The target, a bacterial YdhG-like domain-containing protein: MTPFTSKDVAAKFDTYPLQVRRKMLALRELVFRTARQTPGVGEIQETLKWGEPAYVTPNKAGSTVRMDWKAKAPGRYAMYFHCQTDLVETFRRLFPADFRFEGNRALVFDLEQELKSDALAFCIAASLTYHLQKRQAAPGGQGSVRPA

The starting design, a 90-residue minibinder: MIKKELREELRKKGKKPKYFIVMLPPQYKKLKKKIEDALLKAMIKKVKENLTKKELKKELEKVAKKFGIIVAFGVLSKAGNVGFFVFPKN

Backbone model:
């Protein structure tokens, strides 16, 4: 397990019920693993944003990924992407059956279901390289969804 | 031709693919079609032969070696859509 470097984030994870905490830790590990496997991302800064664990690219390669569980919807947890990006729109087109989506900002997971780790890693990588891909793709439209 | 073949093979498996995405750095612009075709050919093999995740990774490593690239992620969605992330080798 990747050690916590922020006491505030560690404390936030300790607030989750045990089953939820296990799922949230699995999401967390997938973020760090994906970052290591994705060239150009570099080190990840783990922090809280609006009380939610947040994963920031200090080198400005990407858009912040956040995650949380809300007691109002106890059977579900989520990963959040910046709503001003086209990320969730793209993920909805690519993975219409792999995830549940909320608005233009969230992938939502059921506690009772297995994560689609490969598909989710793709989504995380897209966010963590969002600005890098936009700079590289601007003339050619790289990173856009294309019909099969 | 490669995209048409992949779509047909996926439709045989009951899928309805709409999107095949290959994320390429701009330095590969002149090789884009060749790299995309090679990656999609590997996915055709995966679909036709029911390759495991490990076997697909071996096929993608052949493409990576041929073009001097890193294929960081290759996914086949539940709906039959395909995505790849490609990066320069360092």
């Amino acid at each position: 397990m990747t050690p916590f470097t922020s006491k505030d984030v560690a404390a936030k994870f300790d607030t989750y019920p045990l089953q939820v905490r296990r799922k949230m830790l699995a999401l967390r590990e997938l973020v760090f693993r994906t970052a290591r496997q994705t060239p150009g991302v570099g080190e990840i800064q783990e922090t809280l944003k609006w009380g939610e664990p947040a994963y920031v690219t200090p080198n400005k390669a990407g858009s912040t990924v956040r995650m949380d569980w809300k007691a109002k919807a106890p059977g579900r947890y989520a990963m959040y992407f910046h709503c001003q990006t086209d990320l969730v729109e793209t993920f909805r087109r690519l993975f219409p059956a792999d995830f549940r989506f909320e608005g233009n900002r969230a992938l939502v997971f059921d506690l009772e279901q297995e994560l689609k780790s490969d598909a989710l890693a793709f989504c995380i990588a897209a966010s963590l390289t969002y600005h890098l891909q936009k700079r590289q793709a601007a003339p050619g439209g790289q990173g856009s969804v294309r019909p099969a | 031709m490669i995209k048409k073949e992949l779509r047909e093979e996926l439709r045989k498996k009951g899928k309805k693919p709409k999107y095949f995405i290959v994320m390429l750095p701009p330095q590969y612009k002149k090789l884009k079609k060749k790299i995309e075709d090679a990656l999609l050919k590997a996915m055709i093999k995966k679909v036709k032969e029911n390759l495991t995740k490990k076997e697909l990774k071996k096929e993608l490593e052949k493409v990576a070696k041929k073009f001097g690239i890193i294929v960081a992620f290759g996914v086949l969605s539940k709906a039959g859509n395909v995505g790849f992330f490609v990066f320069p080798k360092n």

The site is largely helical, with the target's Leu94, Phe95, Phe122, Ala125 and Ala126 forming a hydrophobic patch. Flanking it are target residues Thr34 to Pro39, Pro96 to Asp98, and those around Gln133. The binder covers this surface with strands and loops. All structures and binding effects here are predictions, not measurements, and may be mistaken. Each mutant is made from, and compared with, the best binder so far, called the template.

What does A72K, in the binder's second strand, do? Predicted affinity increases, and this mutant becomes the template. Ala72 has no steady contact with the target, whereas the longer lysine just reaches target Gln37. The binder's Ile70 also settles against target Pro39, and its Pro26 against target Ala137, so the benefit may be partly indirect.

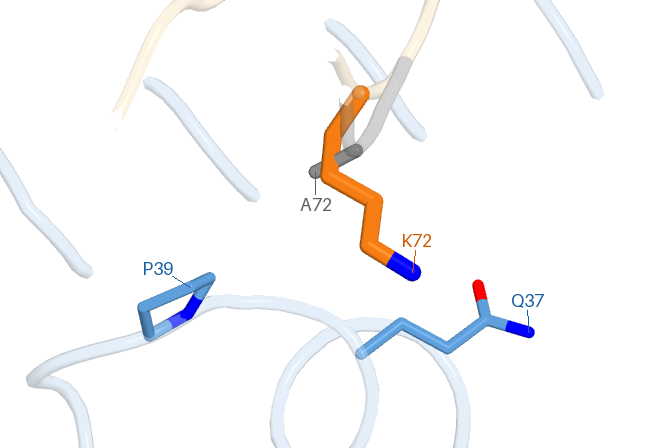
A72K beside target Gln37 and Pro39, with the old side chain gray, the new one orange and target residues blue. These views use one predicted model apiece and draw its polar contacts as dashes; only those that persist from model to model count as bonds in the text.

What if the loop edit P25A comes with F85M and F87E in the fourth strand? Predicted binding is greatly reduced, and the template stays. In the template, Phe85 lies against target Phe122, Ala125 and Ala126, Phe87 covers target Thr38 and Pro39, and Pro25 grazes target Gln136. The mutant cannot be placed reliably. Losing two rings and bringing a charge to a mostly nonpolar surface could be costly, but no single edit can be blamed.

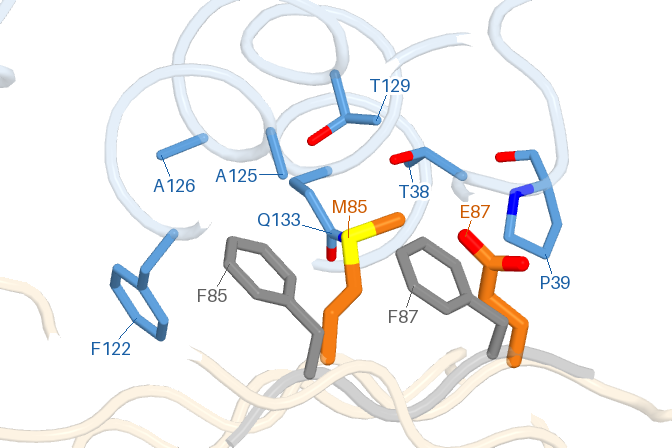
F85M and F87E, overlaid on the template's pose, near target Thr38, Pro39, Phe122 and Ala126.

How does K46Y in the second helix fare with G83A and F85Q in the fourth strand? The mutant outperforms the template in silico and replaces it. Gln85 keeps contact with target Phe122 and hydrogen-bonds to its backbone, which a phenylalanine side chain cannot do. Ala83 presses on target Leu94 and Phe122, while neither residue at binder position 46 engages the target. The binder shifts, giving its Val86 a backbone hydrogen bond to target Gln133 and drawing its Phe73 away from target Thr34, Gln37 and Thr38. The new hydrogen bonds may explain the gain, though the edits are not separated.

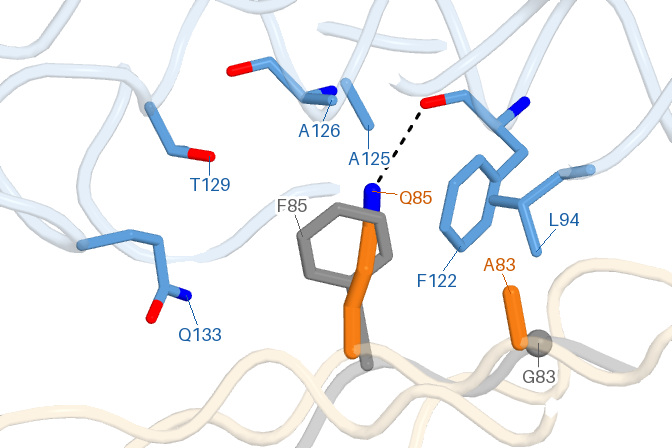
F85Q and G83A among target residues including Leu94, Phe122 and Gln133.

What happens when A83G puts the glycine back? This is predicted to improve binding and is carried forward. Glycine only brushes target Leu94 and Phe122, where alanine makes fuller contact, so the contacts do not explain the result. Perhaps the methyl group crowds a tight spot. The previous gain therefore appears to come from F85Q, K46Y or both.

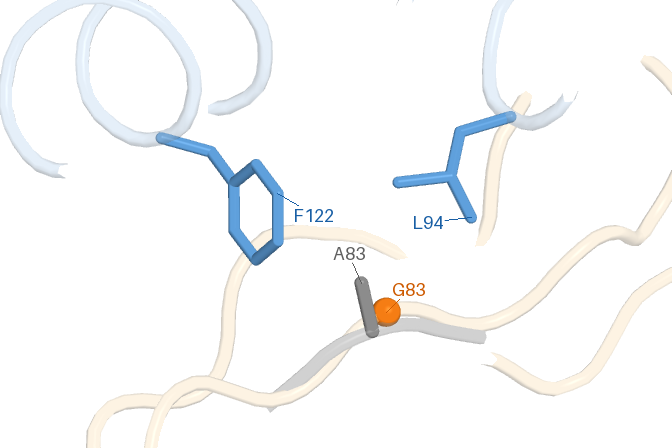
A83G opposite target Leu94 and Phe122.

What about A79Y in a loop, with F87L in the fourth strand? Predicted affinity decreases, so neither is kept. Tyr79 reaches target Ala97 as well as Pro96, but the binder's neighbouring Lys78 loses its contact with that alanine and its backbone hydrogen bond to target Asp98. Leu87 keeps target Thr129 and gains Gln133 but gives up Thr38 and Pro39, and the binder's Val86 loses its hydrogen bond. Either edit could be responsible.

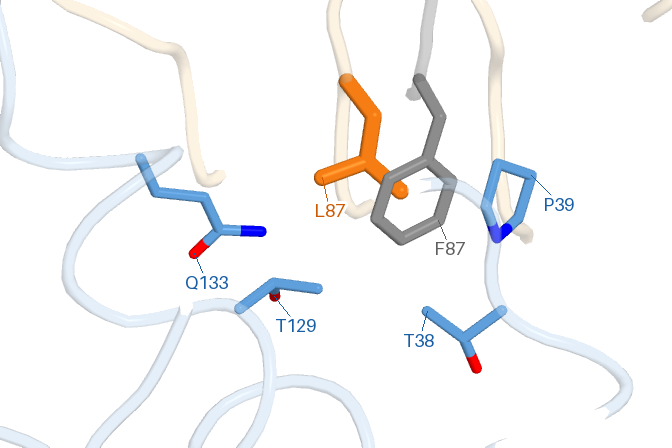
F87L with target Thr38, Pro39, Thr129 and Gln133.

How does the first strand take Y19F? Predicted binding is essentially unchanged, and the template retains tyrosine. Both rings rest against target Arg93, suggesting that the hydroxyl adds little. A new hydrogen bond from the binder's Lys72 to the backbone of target Gln37 brings no evident net benefit.

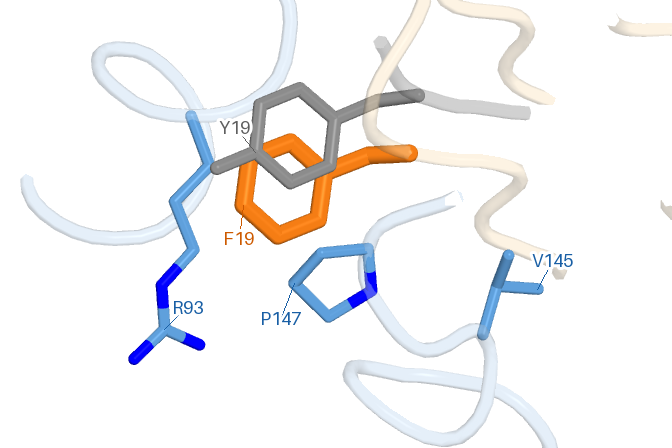
Y19F near target Arg93, Val145 and Pro147.

What comes of pairing R11K in the first helix with I70K in the second strand? The pair is expected to enhance affinity, and both edits enter the template. Binder position 11 has no lasting target contact before or after. Lys70 touches target Pro39 more lightly than isoleucine does, and the salt bridge from the binder's Lys53 to target Asp118 disappears. These contacts leave the improvement unexplained.

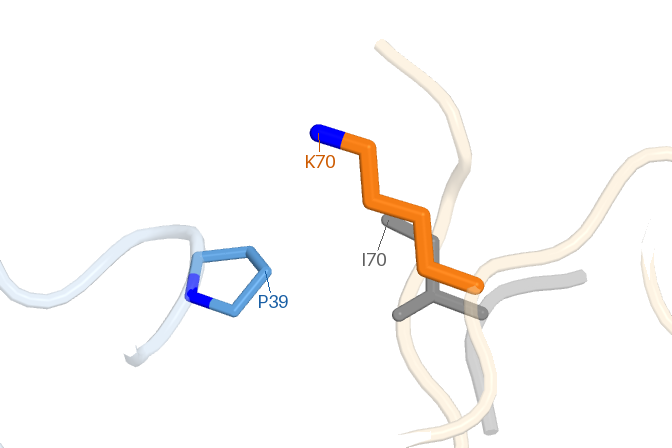
I70K next to target Pro39.

What does P25A do alone? Predicted affinity decreases sharply, and proline stays. In this binder loop, Pro25 sits against target Gln133, whereas alanine merely grazes target Gln136. The binder moves, and its Val86 loses the hydrogen bond to target Gln133. Proline restricts the backbone and probably holds the loop in shape, so its loss may also have contributed to the earlier result with F85M and F87E.

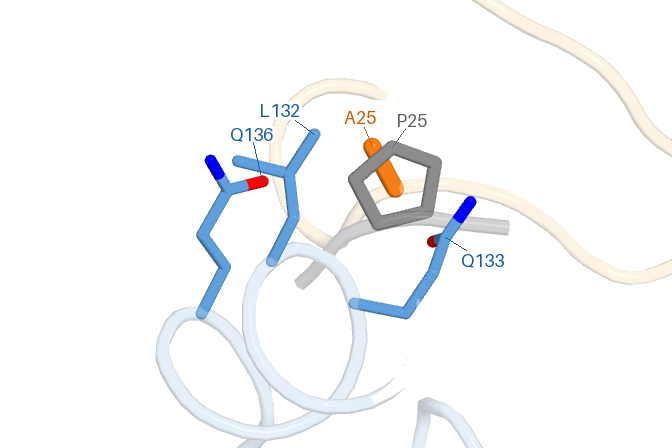
P25A with target Leu132, Gln133 and Gln136.

How does Q85W, in the fourth strand, compare? It is predicted to impair binding severely and is dropped. Gln85 both contacts target Phe122 and bonds to its backbone, while the tryptophan mutant has no dependable modelled position. The bulky indole probably cannot fit there while reproducing that bond.

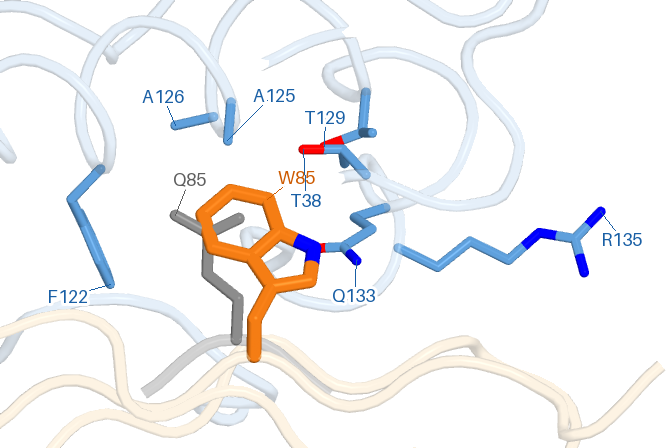
Q85W amid target residues including Phe122, Ala125, Ala126 and Thr129.

And E36K in the second helix, with V82L and Q85D in the fourth strand? This mutant underperforms by a wide margin in silico, leaving the template in place. Beforehand, the binder's Glu36 has no steady partner and its Val82 skims target Leu94; afterwards, the arrangement of the complex is uncertain. Aspartate is shorter than glutamine, charged, and unable to donate a hydrogen bond to the backbone of target Phe122. That is a plausible cause, though the other edits may contribute.

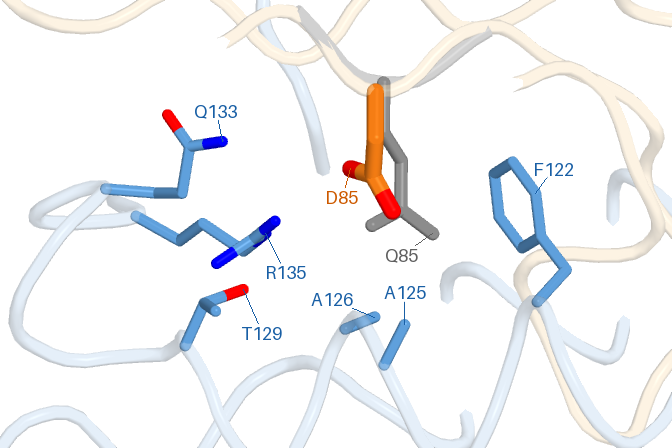
Q85D, overlaid on the template's pose, near target Phe122, Ala126 and Gln133.

What is the effect of F20V in the first strand? Predicted binding is reduced, and the edit is discarded. Phe20 makes no stable target contact, while valine lightly meets target Ser144, Val145 and Arg146. The binder shifts, parting its Met23 from target Arg135 and its Phe73 from target Thr34. The ring at position 20 may support the binder's own fold.

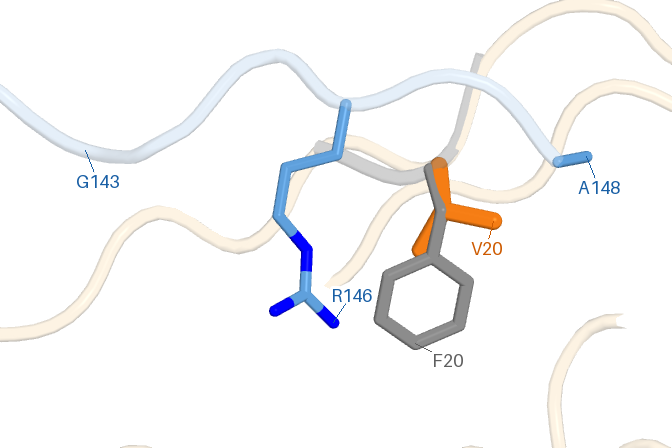
F20V with target Gly143, Arg146 and Ala148.

What about V22Q, further along that strand? It is expected to reduce affinity greatly, so valine remains. Neither side chain holds on to the target, yet the binder repositions, picking up the target's terminal Ala148 while its Met23 leaves target Arg135 and its Phe73 leaves target Thr38. Replacing a hydrophobic, strand-favoring residue with a polar one may disturb the sheet.

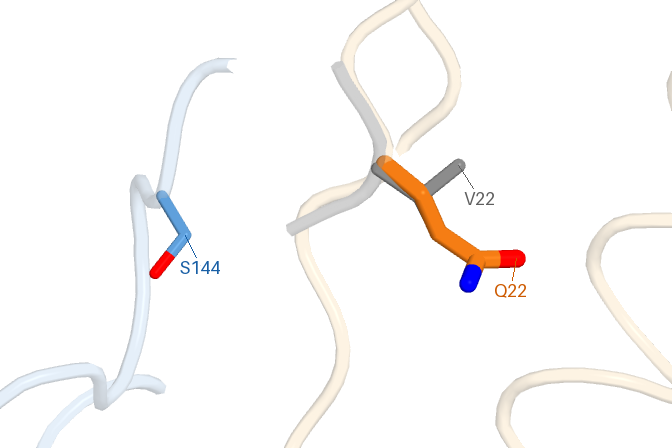
V22Q with target Ser144.

How do F20T in the first strand and P26Q in the following loop perform together? Predicted affinity decreases, and the template stands. Thr20, like phenylalanine, has no steady target partner. Gln26 exchanges proline's contact with target Lys134 for Gln136 and Ala137, and the binder shifts, losing contacts at its Met23 and Phe73. A less supported sheet or a looser loop could account for this.

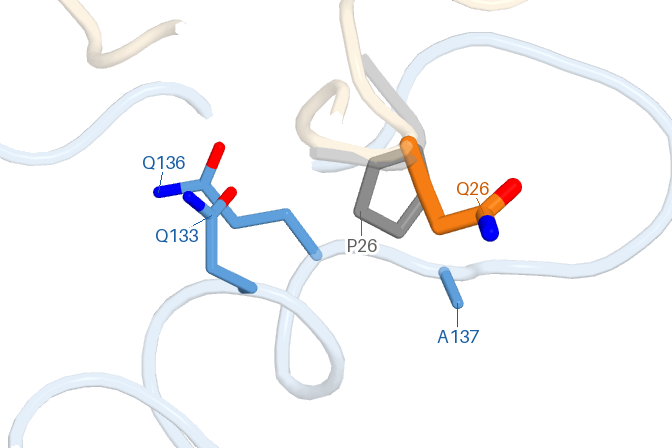
P26Q near target Gln133, Gln136 and Ala137, with the old binder overlaid on the new pose.

What does the loop edit F73W bring? Predicted binding is about the same, and phenylalanine is retained. Both rings lie against target Thr34, Gln37, Ala121, Phe122 and Ala125, and tryptophan turns the contact with target Thr38 into a hydrogen bond. This pocket seems to accept either aromatic residue.

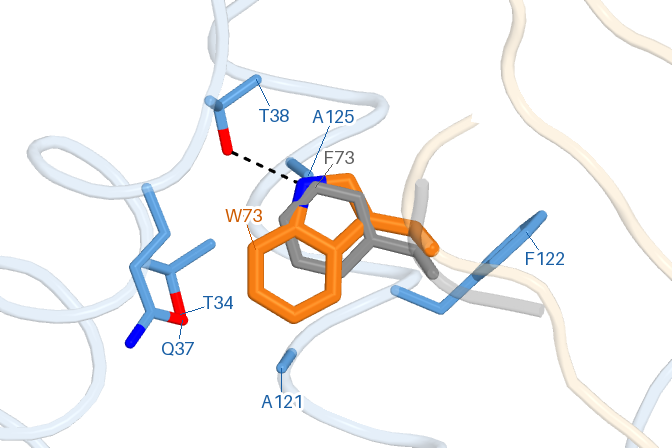
F73W among target Thr34, Gln37, Thr38, Ala121, Phe122 and Ala125.

What if E36L in the second helix joins K72Y in the second strand and A79I in a loop? The combination is predicted to impair binding heavily, and none is kept. Binder position 36 stays out of steady contact, Tyr72 loses lysine's light touch on target Gln37 and Pro39, and Ile79 only skims target Pro96, where alanine sits closely. The binder shifts, and its Met23 and Phe73 lose contacts too. Both mutants that enlarge position 79 underperform, but each carries other edits.

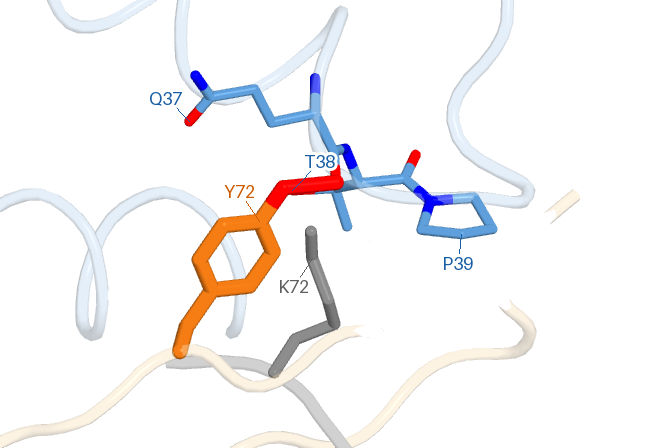
K72Y beside target Gln37, Thr38 and Pro39.

How does K78N in a loop fare with V86L in the fourth strand? The mutant underperforms in silico and is set aside. Asn78 preserves the contacts with target Ala97 and Asp98, including the backbone hydrogen bond, and Leu86 still bonds through its backbone to target Gln133. Elsewhere, the binder's Met23 loses target Arg135 while its Lys53 regains the salt bridge to target Asp118. The contacts offer no clear explanation.

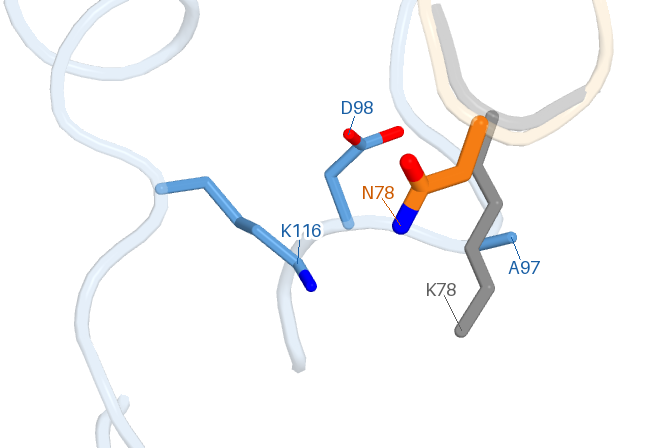
K78N with target Ala97, Asp98 and Lys116.

The best design is the template carrying R11K, K46Y, I70K, A72K and F85Q. It far outperforms the starting design in silico, and its interface is modelled with confidence.

Its sequence: MIKKELREELKKKGKKPKYFIVMLPPQYKKLKKKIEDALLKAMIKYVKENLTKKELKKELEKVAKKFGIKVKFGVLSKAGNVGFQVFPKN

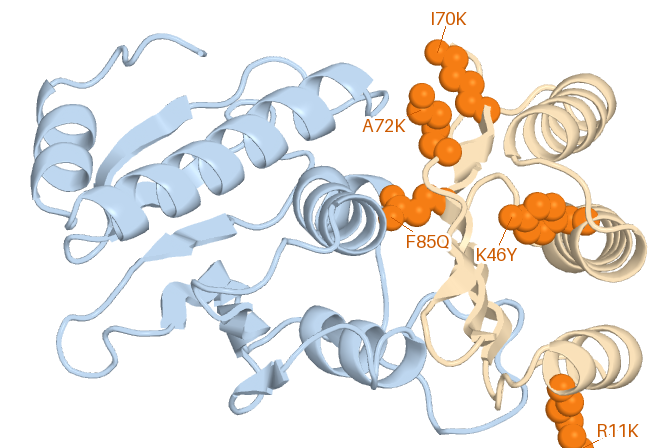
The final complex, with the target pale blue, the binder pale orange and side chains that differ from the start as orange spheres.

The predictions favor a binder that covers the target's hydrophobic patch with nonpolar side chains such as Ile21, Met23 and Val75, with phenylalanine or tryptophan at 73 and probably phenylalanine at 87. Hydrogen bonds accompany this packing: the binder's Ser77, Asn81 and Gln85 reach the target's backbone, while the backbones of its Lys78 and Val86 bond to target Asp98 and Gln133. On the binder, the predictions also favor glycine over alanine at 83, proline at 25 and lysine at 72, and accept tyrosine or phenylalanine at 19. Glutamine at 85 and lysine at 70 belong to favored combinations. The predictions argue against tryptophan at 85, valine at 20 and glutamine at 22, the last two at positions with little direct target contact. Less certainly, they also disfavor aspartate at 85 and bulky side chains at 79.